The target is a DUF1876 domain-containing protein from Actinomadura: MKKRGAKAVETKQWSVDIYINEHGDDTGVRAVLTSSTSTKVEGFGHARRHPRDRNVPEIGDELAVGRALIDLGARLVRMADLDMEAVTRQR

The starting design is a 91-residue minibinder: NSKLREIFEQMGRYLQNGVEDLAIALKRGDDEEEAVEWALASAEEAAKFYFSFQGVPEELSRKLTEAFVKLWRPQITTSAAIIAEKLKKKQ

Here is the predicted structure of the unmutated complex.
């Protein structure tokens, strides 16, 4: 007979909604992370297409989205640092 | 306060993006003056976009953006000279 139950894999799902606003050569992006249990975290990005790339609109989108996701990532790391500091102070 | 800290952190990232944009412009054939003005125009738009998402009134957004552009200009100008010199050495 079994001595121990099988271990279940614990999974979580987070989502990022990306909102892109194109105006002329400028692309503004707001990235919103939603976890199943916590408040939203936002990242922001922007890019302006160089005049020689004016006919390739996705260049601005790619750069602005990438910048927003980097910003979001930096905010998450800072939140984790602050949470670790809070745990340390409770000792 | 935490909102003011967030604003300065974001403006620092926009300065960093401005240096990236200088490299893009110089590689596209802009001279240093063209690259500086394009990079600053891009960073200016990024700041306005960010303040709009933060709900900052338009008049205050304009004043803050002008102040950051003035702070960015000497650093962007110095970076353009450095990058342009590095690009010459790759020949």
């Amino acid at each position: 007979m079994k001595k121990r139950g099988a271990k279940a894999v614990e999974t979580k799902q987070w989502s990022v909604d990306i909102y892109i606003n194109e105006h002329g050569d400028d692309t503004g992006v707001r990235a919103v992370l939603t976890s199943s249990t916590s408040t939203k975290v936002e990242g922001f990005g922007h890019a302006r297409r160089h005049p020689r790339d004016r006919n390739v609109p996705e260049i601005g989108d790619e750069l602005a989205v990438g910048r927003a996701l980097i910003d979001l990532g930096a905010r998450l790391v800072r939140m984790a640092d602050l949470d670790m500091e809070a745990v340390t102070r409770q000792r | 306060n935490s909102k003011l800290r967030e604003i300065f952190e974001q403006m620092g990232r926009y300065l960093q993006n401005g240096v990236e944009d200088l490299a893009i412009a110089l590689k596209r054939g802009d001279d240093e003056e063209e690259a500086v003005e394009w990079a600053l125009a891009s960073a200016e738009e990024a700041a306005k976009f960010y303040f709009s998402f933060q709900g900052v009134p338009e008049e205050l957004s304009r004043k803050l953006t002008e102040a950051f552009v003035k702070l960015w200009r000497p650093q962007i100008t110095t970076s353009a000279a450095i990058i342009a010199e590095k690009l010459k050495k790759k020949q």

The site spans a target helix bearing Arg67, Asp71, Arg75 and Arg78, strands that include Asp26, Phe44, His46 and Arg48, and a loop from Arg49 to Asp53. All structures and outcomes here are computational predictions, not measurements. Each variant mutates the incumbent, the best binder so far.

Glu20 to Asp with Trp38 to Gln scores far below the start. Glu20, in binder helix 1, originally forms a salt bridge with target Arg67, while Trp38, in helix 2, lies against target Arg48, Arg49 and His50. The variant cannot be placed reliably, and either mutation could be responsible.

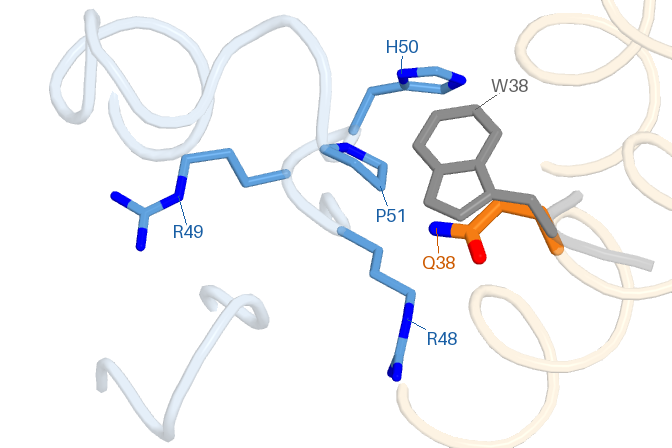
Trp38 to Gln, with the old side chain gray, the new one orange, and target Arg48 through Pro51 blue. Only one of the repeated predictions is pictured each time, with dashes for its possible hydrogen bonds; the text follows the consensus of the predictions, so the two can differ.

Arg5 to Tyr, Ala25 to Asp and Ala46 to Ser together rank far lower. Asp25 pairs with target Arg52 and Ser46 hydrogen-bonds to target His46, but position 5 leaves target Arg78, and binder Arg28 and Asp30 stop resting against target His50. The new polar contacts may not repay those losses.

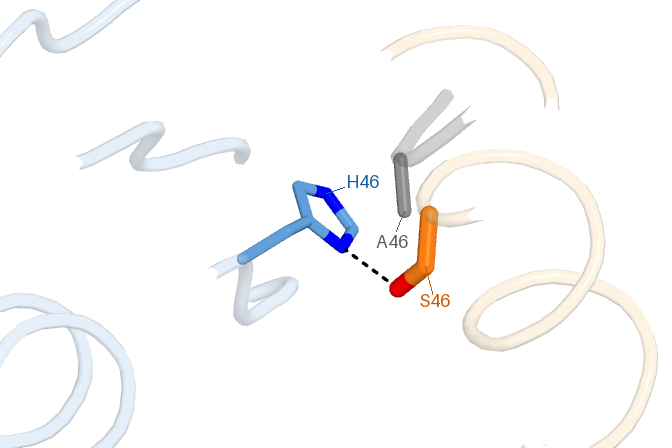
Ala46 to Ser beside target His46.

Glu45 to Gln, in helix 2, scores level with the incumbent. The neutral amide removes a negative charge near target Asp26 and keeps contact with target His46, yet relieving that apparent repulsion brings no advantage.

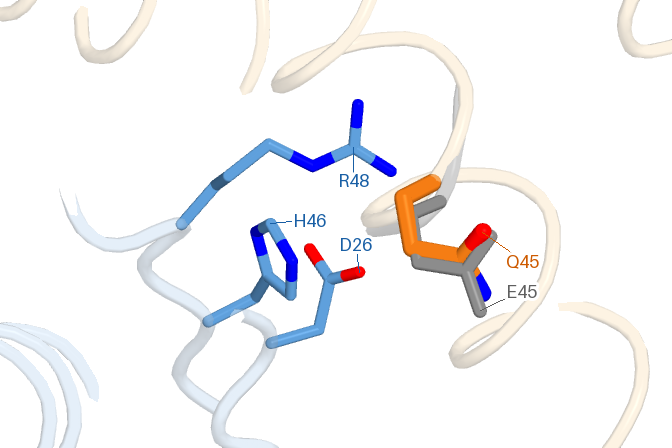
Glu45 to Gln among target Asp26, His46 and Arg48.

Arg28 to Gln with Phe49 to Leu leaves the ranking about unchanged. Gln28 loses the salt bridge to target Asp53, while Leu49 settles against target Phe44 and His46. Binder Asp30 and Glu34 gain salt bridges to target Arg52, perhaps compensating.

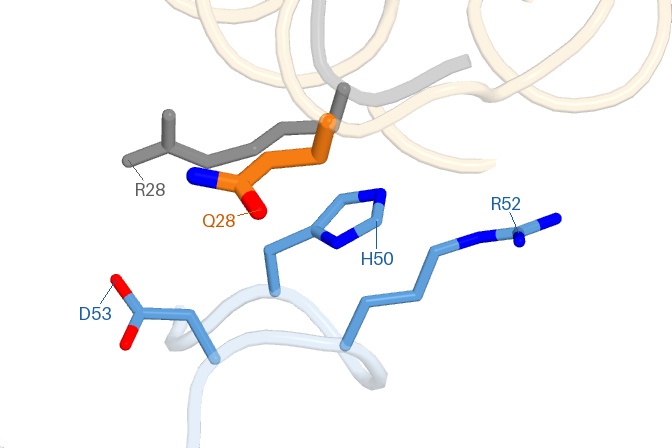
Arg28 to Gln near target His50, Arg52 and Asp53.

Asn17 to Phe, in helix 1, roughly ties with the incumbent. Amide and ring both lie against target Arg67, and the larger side chain finds no new partner.

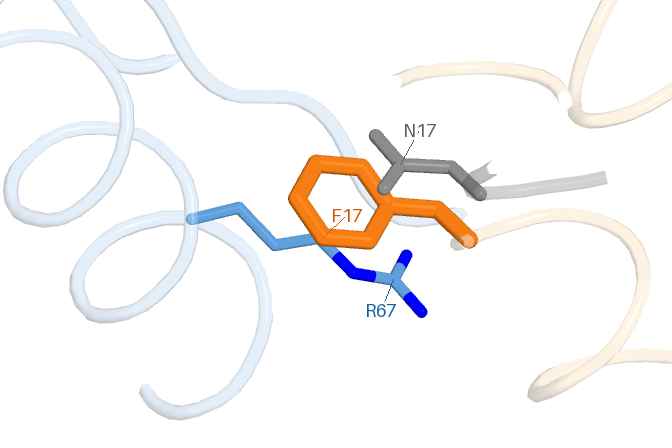
Asn17 to Phe beside target Arg67.

Glu6 to Ile with Arg13 to Asp also scores about the same. Position 6 only grazes target Arg75 either way. Asp13 replaces a salt bridge to target Asp71 with a like-charge approach, so that bridge appears dispensable.

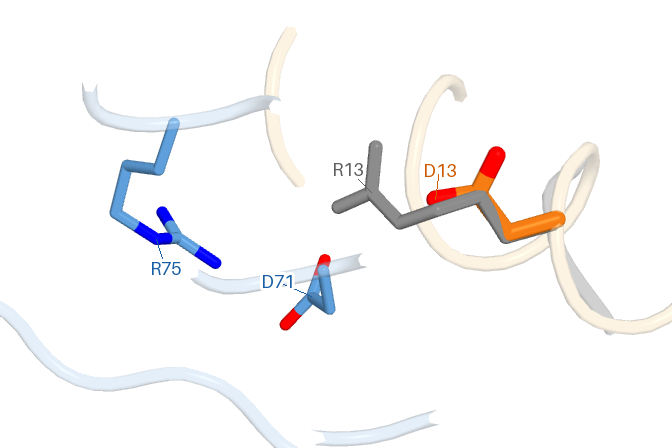
Arg13 to Asp near target Asp71 and Arg75.

Arg5 to Asp with Ala41 to Trp ranks far lower. In the incumbent, Arg5 rests against target Arg78 and Ala41 just brushes target Arg48. Tryptophan might crowd that spot, but the variant yields no dependable structure in which to check.

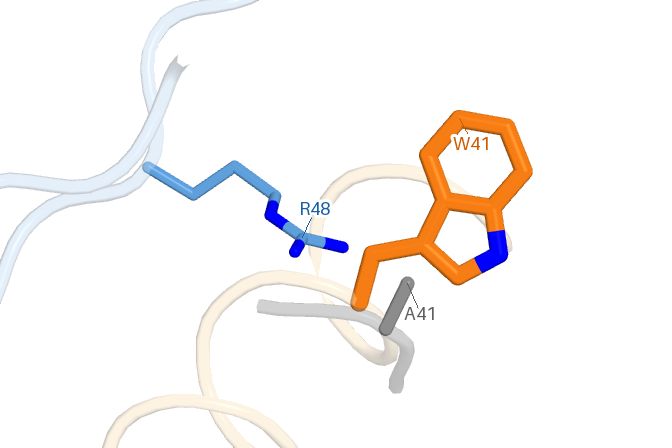
Ala41 to Trp beside target Arg48.

Glu9 to His with Ala67 to Lys scores above the start and becomes the incumbent. In helix 1, His9 trades a salt bridge with target Arg78 for packing against it, and binder Glu6 gains a bridge to target Arg75. Binder position 67, in helix 3, has no lasting target contact before or after. Neither mutation can be credited alone.

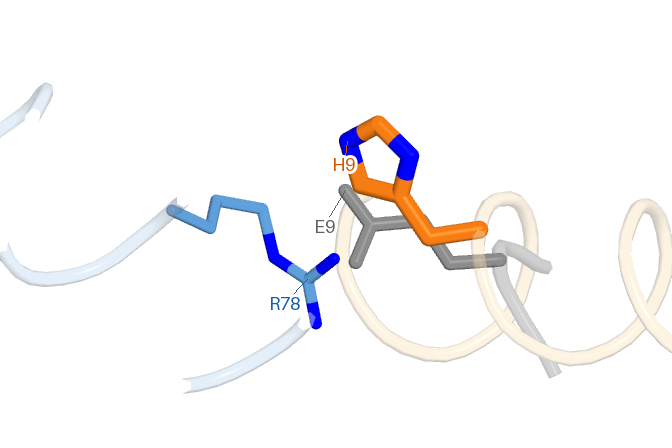
Glu9 to His beside target Arg78.

Gln10 to His with Trp38 to Lys falls far below the new incumbent. Before mutation, Gln10 hydrogen-bonds to target Asp71 and Trp38 covers target Arg48 and His50; afterwards, no reliable arrangement emerges. Lysine may suit this arginine-rich patch poorly, although its effect is not isolated.

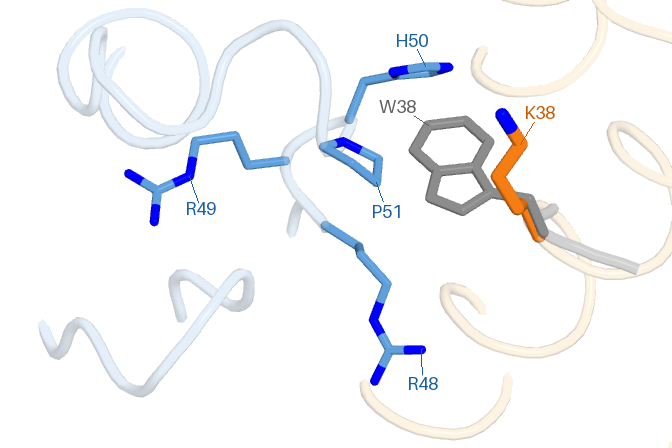
Trp38 to Lys alongside target Arg48 through Pro51.

Asn17 to Phe, now on this incumbent, again scores level. Phe17 preserves both the packing and a backbone hydrogen bond with target Arg67. Binder Gln10 adds a hydrogen bond to target Arg75, without evident benefit.

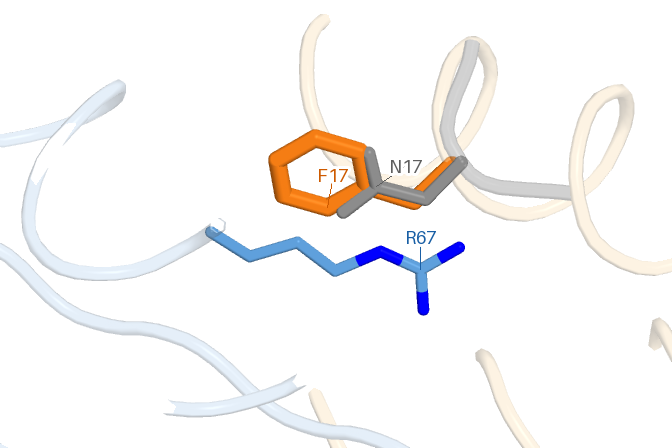
Asn17 to Phe next to target Arg67.

Gln10 to Tyr, Asp21 to Glu and Asp30 to Leu together rank far lower. Position 10 switches from target Asp71 to Arg75, and Glu21 retains the bridge to target Arg67. Leu30, in a binder loop, touches target His50 but cannot supply aspartate's hydrogen bond. That loss may matter, as may binder His9 leaving target Arg78.

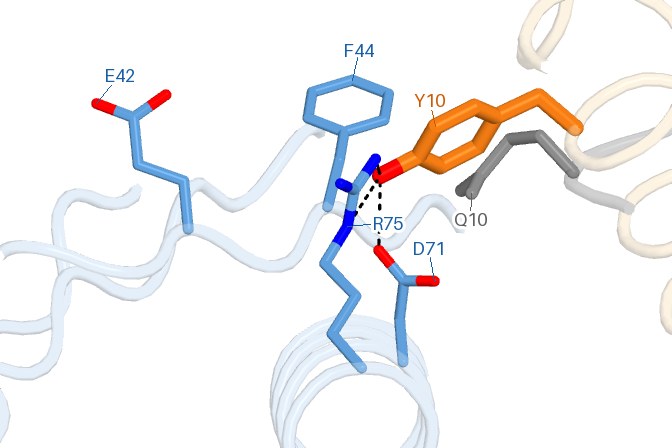
Gln10 to Tyr among target Glu42, Phe44, Asp71 and Arg75.

Asp30 to Trp with Glu45 to Tyr scores far below the incumbent. Trp30 spreads over target His50, Pro51 and Arg52 but forfeits the hydrogen bond to that histidine, while Tyr45 loses a salt bridge to target Arg48. Together with the leucine variant, this suggests that position 30 needs polarity more than bulk.

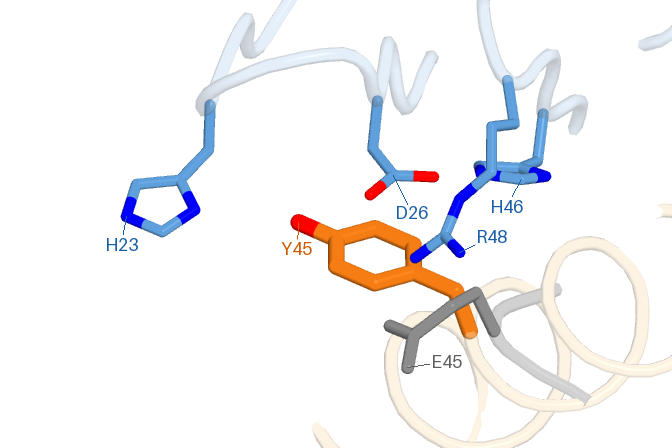
Glu45 to Tyr among target His23, Asp26, His46 and Arg48.

Trp38 to Phe ranks higher and is carried forward. The smaller ring keeps contact with target Arg48 and His50 and also reaches target Arg49, while binder Phe49 shifts from target Val29 to His46. This single mutation owns the gain, plausibly because it preserves a flat face for arginine and histidine while fitting more easily.

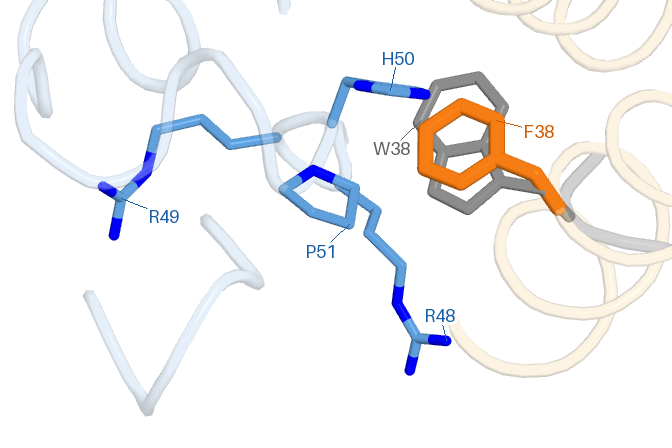
Trp38 to Phe alongside target Arg48 through Pro51.

Glu45 to Gln, repeated on this background, scores below the incumbent. Gln45 still touches target Asp26 and His46, but binder Arg28 and Asp30 lose their packing against target His50. Those distant changes may explain why a previously neutral mutation now carries a cost.

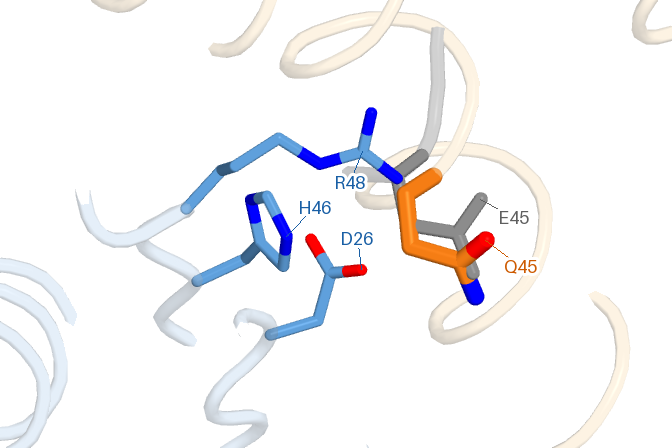
Glu45 to Gln near target Asp26, His46 and Arg48.

Arg28 to Thr, Ala46 to Lys and Phe49 to Gln rank lower as a set. Thr28 gives up the bridge to target Asp53. Lys46 hydrogen-bonds to target His46 but brings positive charge near target Arg67, and Gln49 loses most of the ring's contact with the target strands. Any of these could contribute.

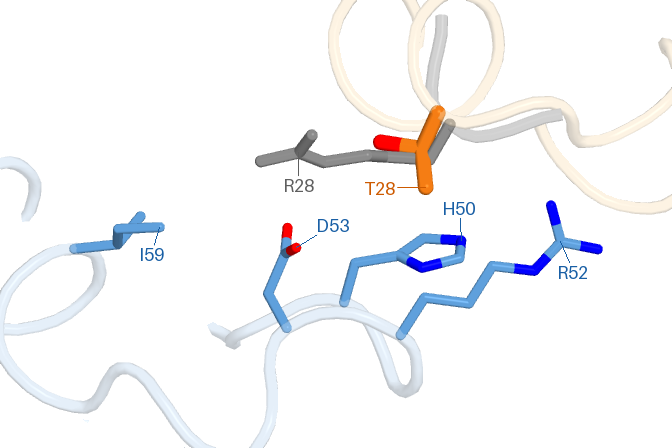
Arg28 to Thr near target His50, Arg52, Asp53 and Ile59.

Arg28 to Lys makes no appreciable difference to the ranking. Lysine still lies against target His50 and pairs with target Asp53, so either long, positive side chain seems to serve.

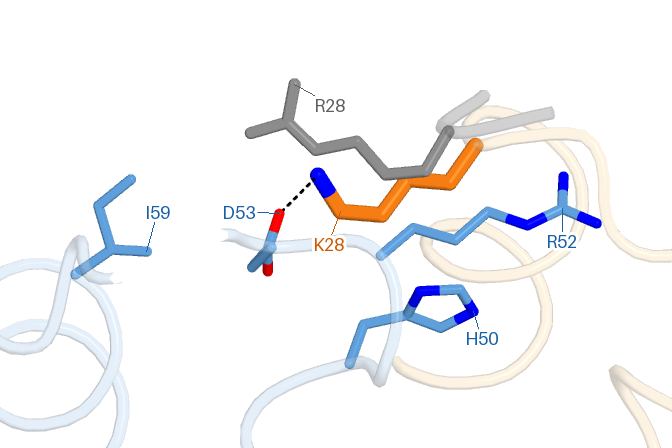
Arg28 to Lys near target His50, Arg52, Asp53 and Ile59.

Gln54 to Lys, in helix 2, scores below the incumbent. Neither side chain consistently touches the target, so direct contacts offer no explanation. The cost may be indirect, since binder Asp30 and Phe49 lose packing against target His50 and His46, respectively.

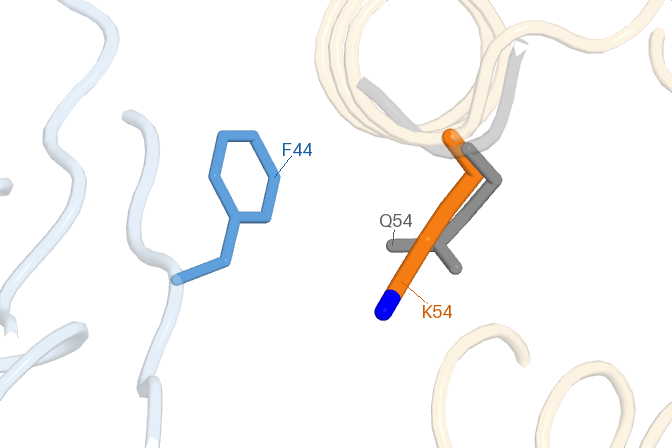
Gln54 to Lys shown with target Phe44.

Gln10 to Lys, Asn17 to Phe and Glu45 to Trp together rank higher, and all are kept. Phe17 now reaches target Phe44 and Gly45 as well as Arg67. Trp45 removes the negative charge near target Asp26 and extends its contact to target His23. Lys10 leaves the interface and binder Arg13 loses its bridge to target Asp71, which instead hydrogen-bonds to binder Tyr14. Broader aromatic contact may explain the gain, but Phe17 alone is neutral on earlier backgrounds, and the other mutations are never isolated.

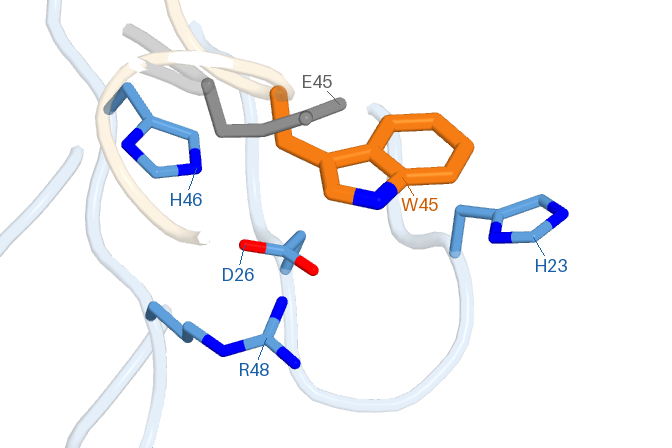
Glu45 to Trp among target His23, Asp26, His46 and Arg48.

This variant is the best overall, ranking far above the start with a confidently predicted interface. It carries the new residues His9, Lys10, Phe17, Phe38, Trp45 and Lys67: NSKLREIFHKMGRYLQFGVEDLAIALKRGDDEEEAVEFALASAEWAAKFYFSFQGVPEELSRKLTEKFVKLWRPQITTSAAIIAEKLKKKQ

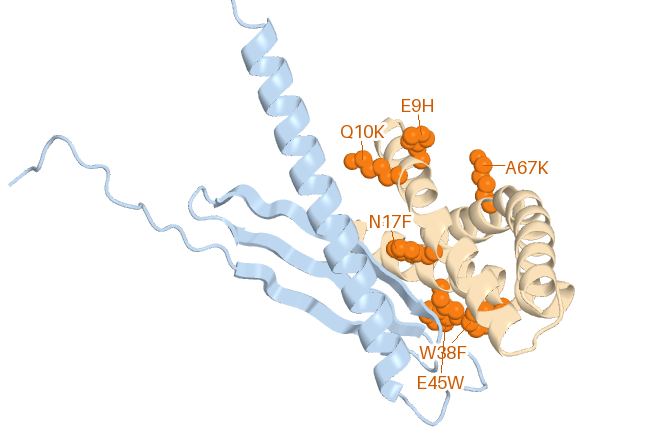
The whole final complex, with the target pale blue, the binder pale orange, and side chains that differ from the start as orange spheres.

The predictions favor a binder that lays aromatic side chains across this target's strands. The clearest evidence is for Phe38, which outranks tryptophan against target Arg48, Arg49 and His50. Binder Tyr14, Phe17, Phe49 and Tyr50 gather around target Phe44, while binder Trp45 and the small Ala46 meet target His46.

Around these rings, the predictions favor matched polar partners: acidic binder residues at 20 and 21 for target Arg67, aspartate at 30 for target His50, and arginine or lysine at 28 for target Asp53, although glutamine there is tolerated in one combination. They disfavor lysine at binder position 54 and, once Phe38 is present, glutamine at 45. On the less certain evidence of combined mutations, they also argue against glutamine or lysine at 38, hydrophobic bulk at 30, and larger replacements for the alanines at 41 and 46.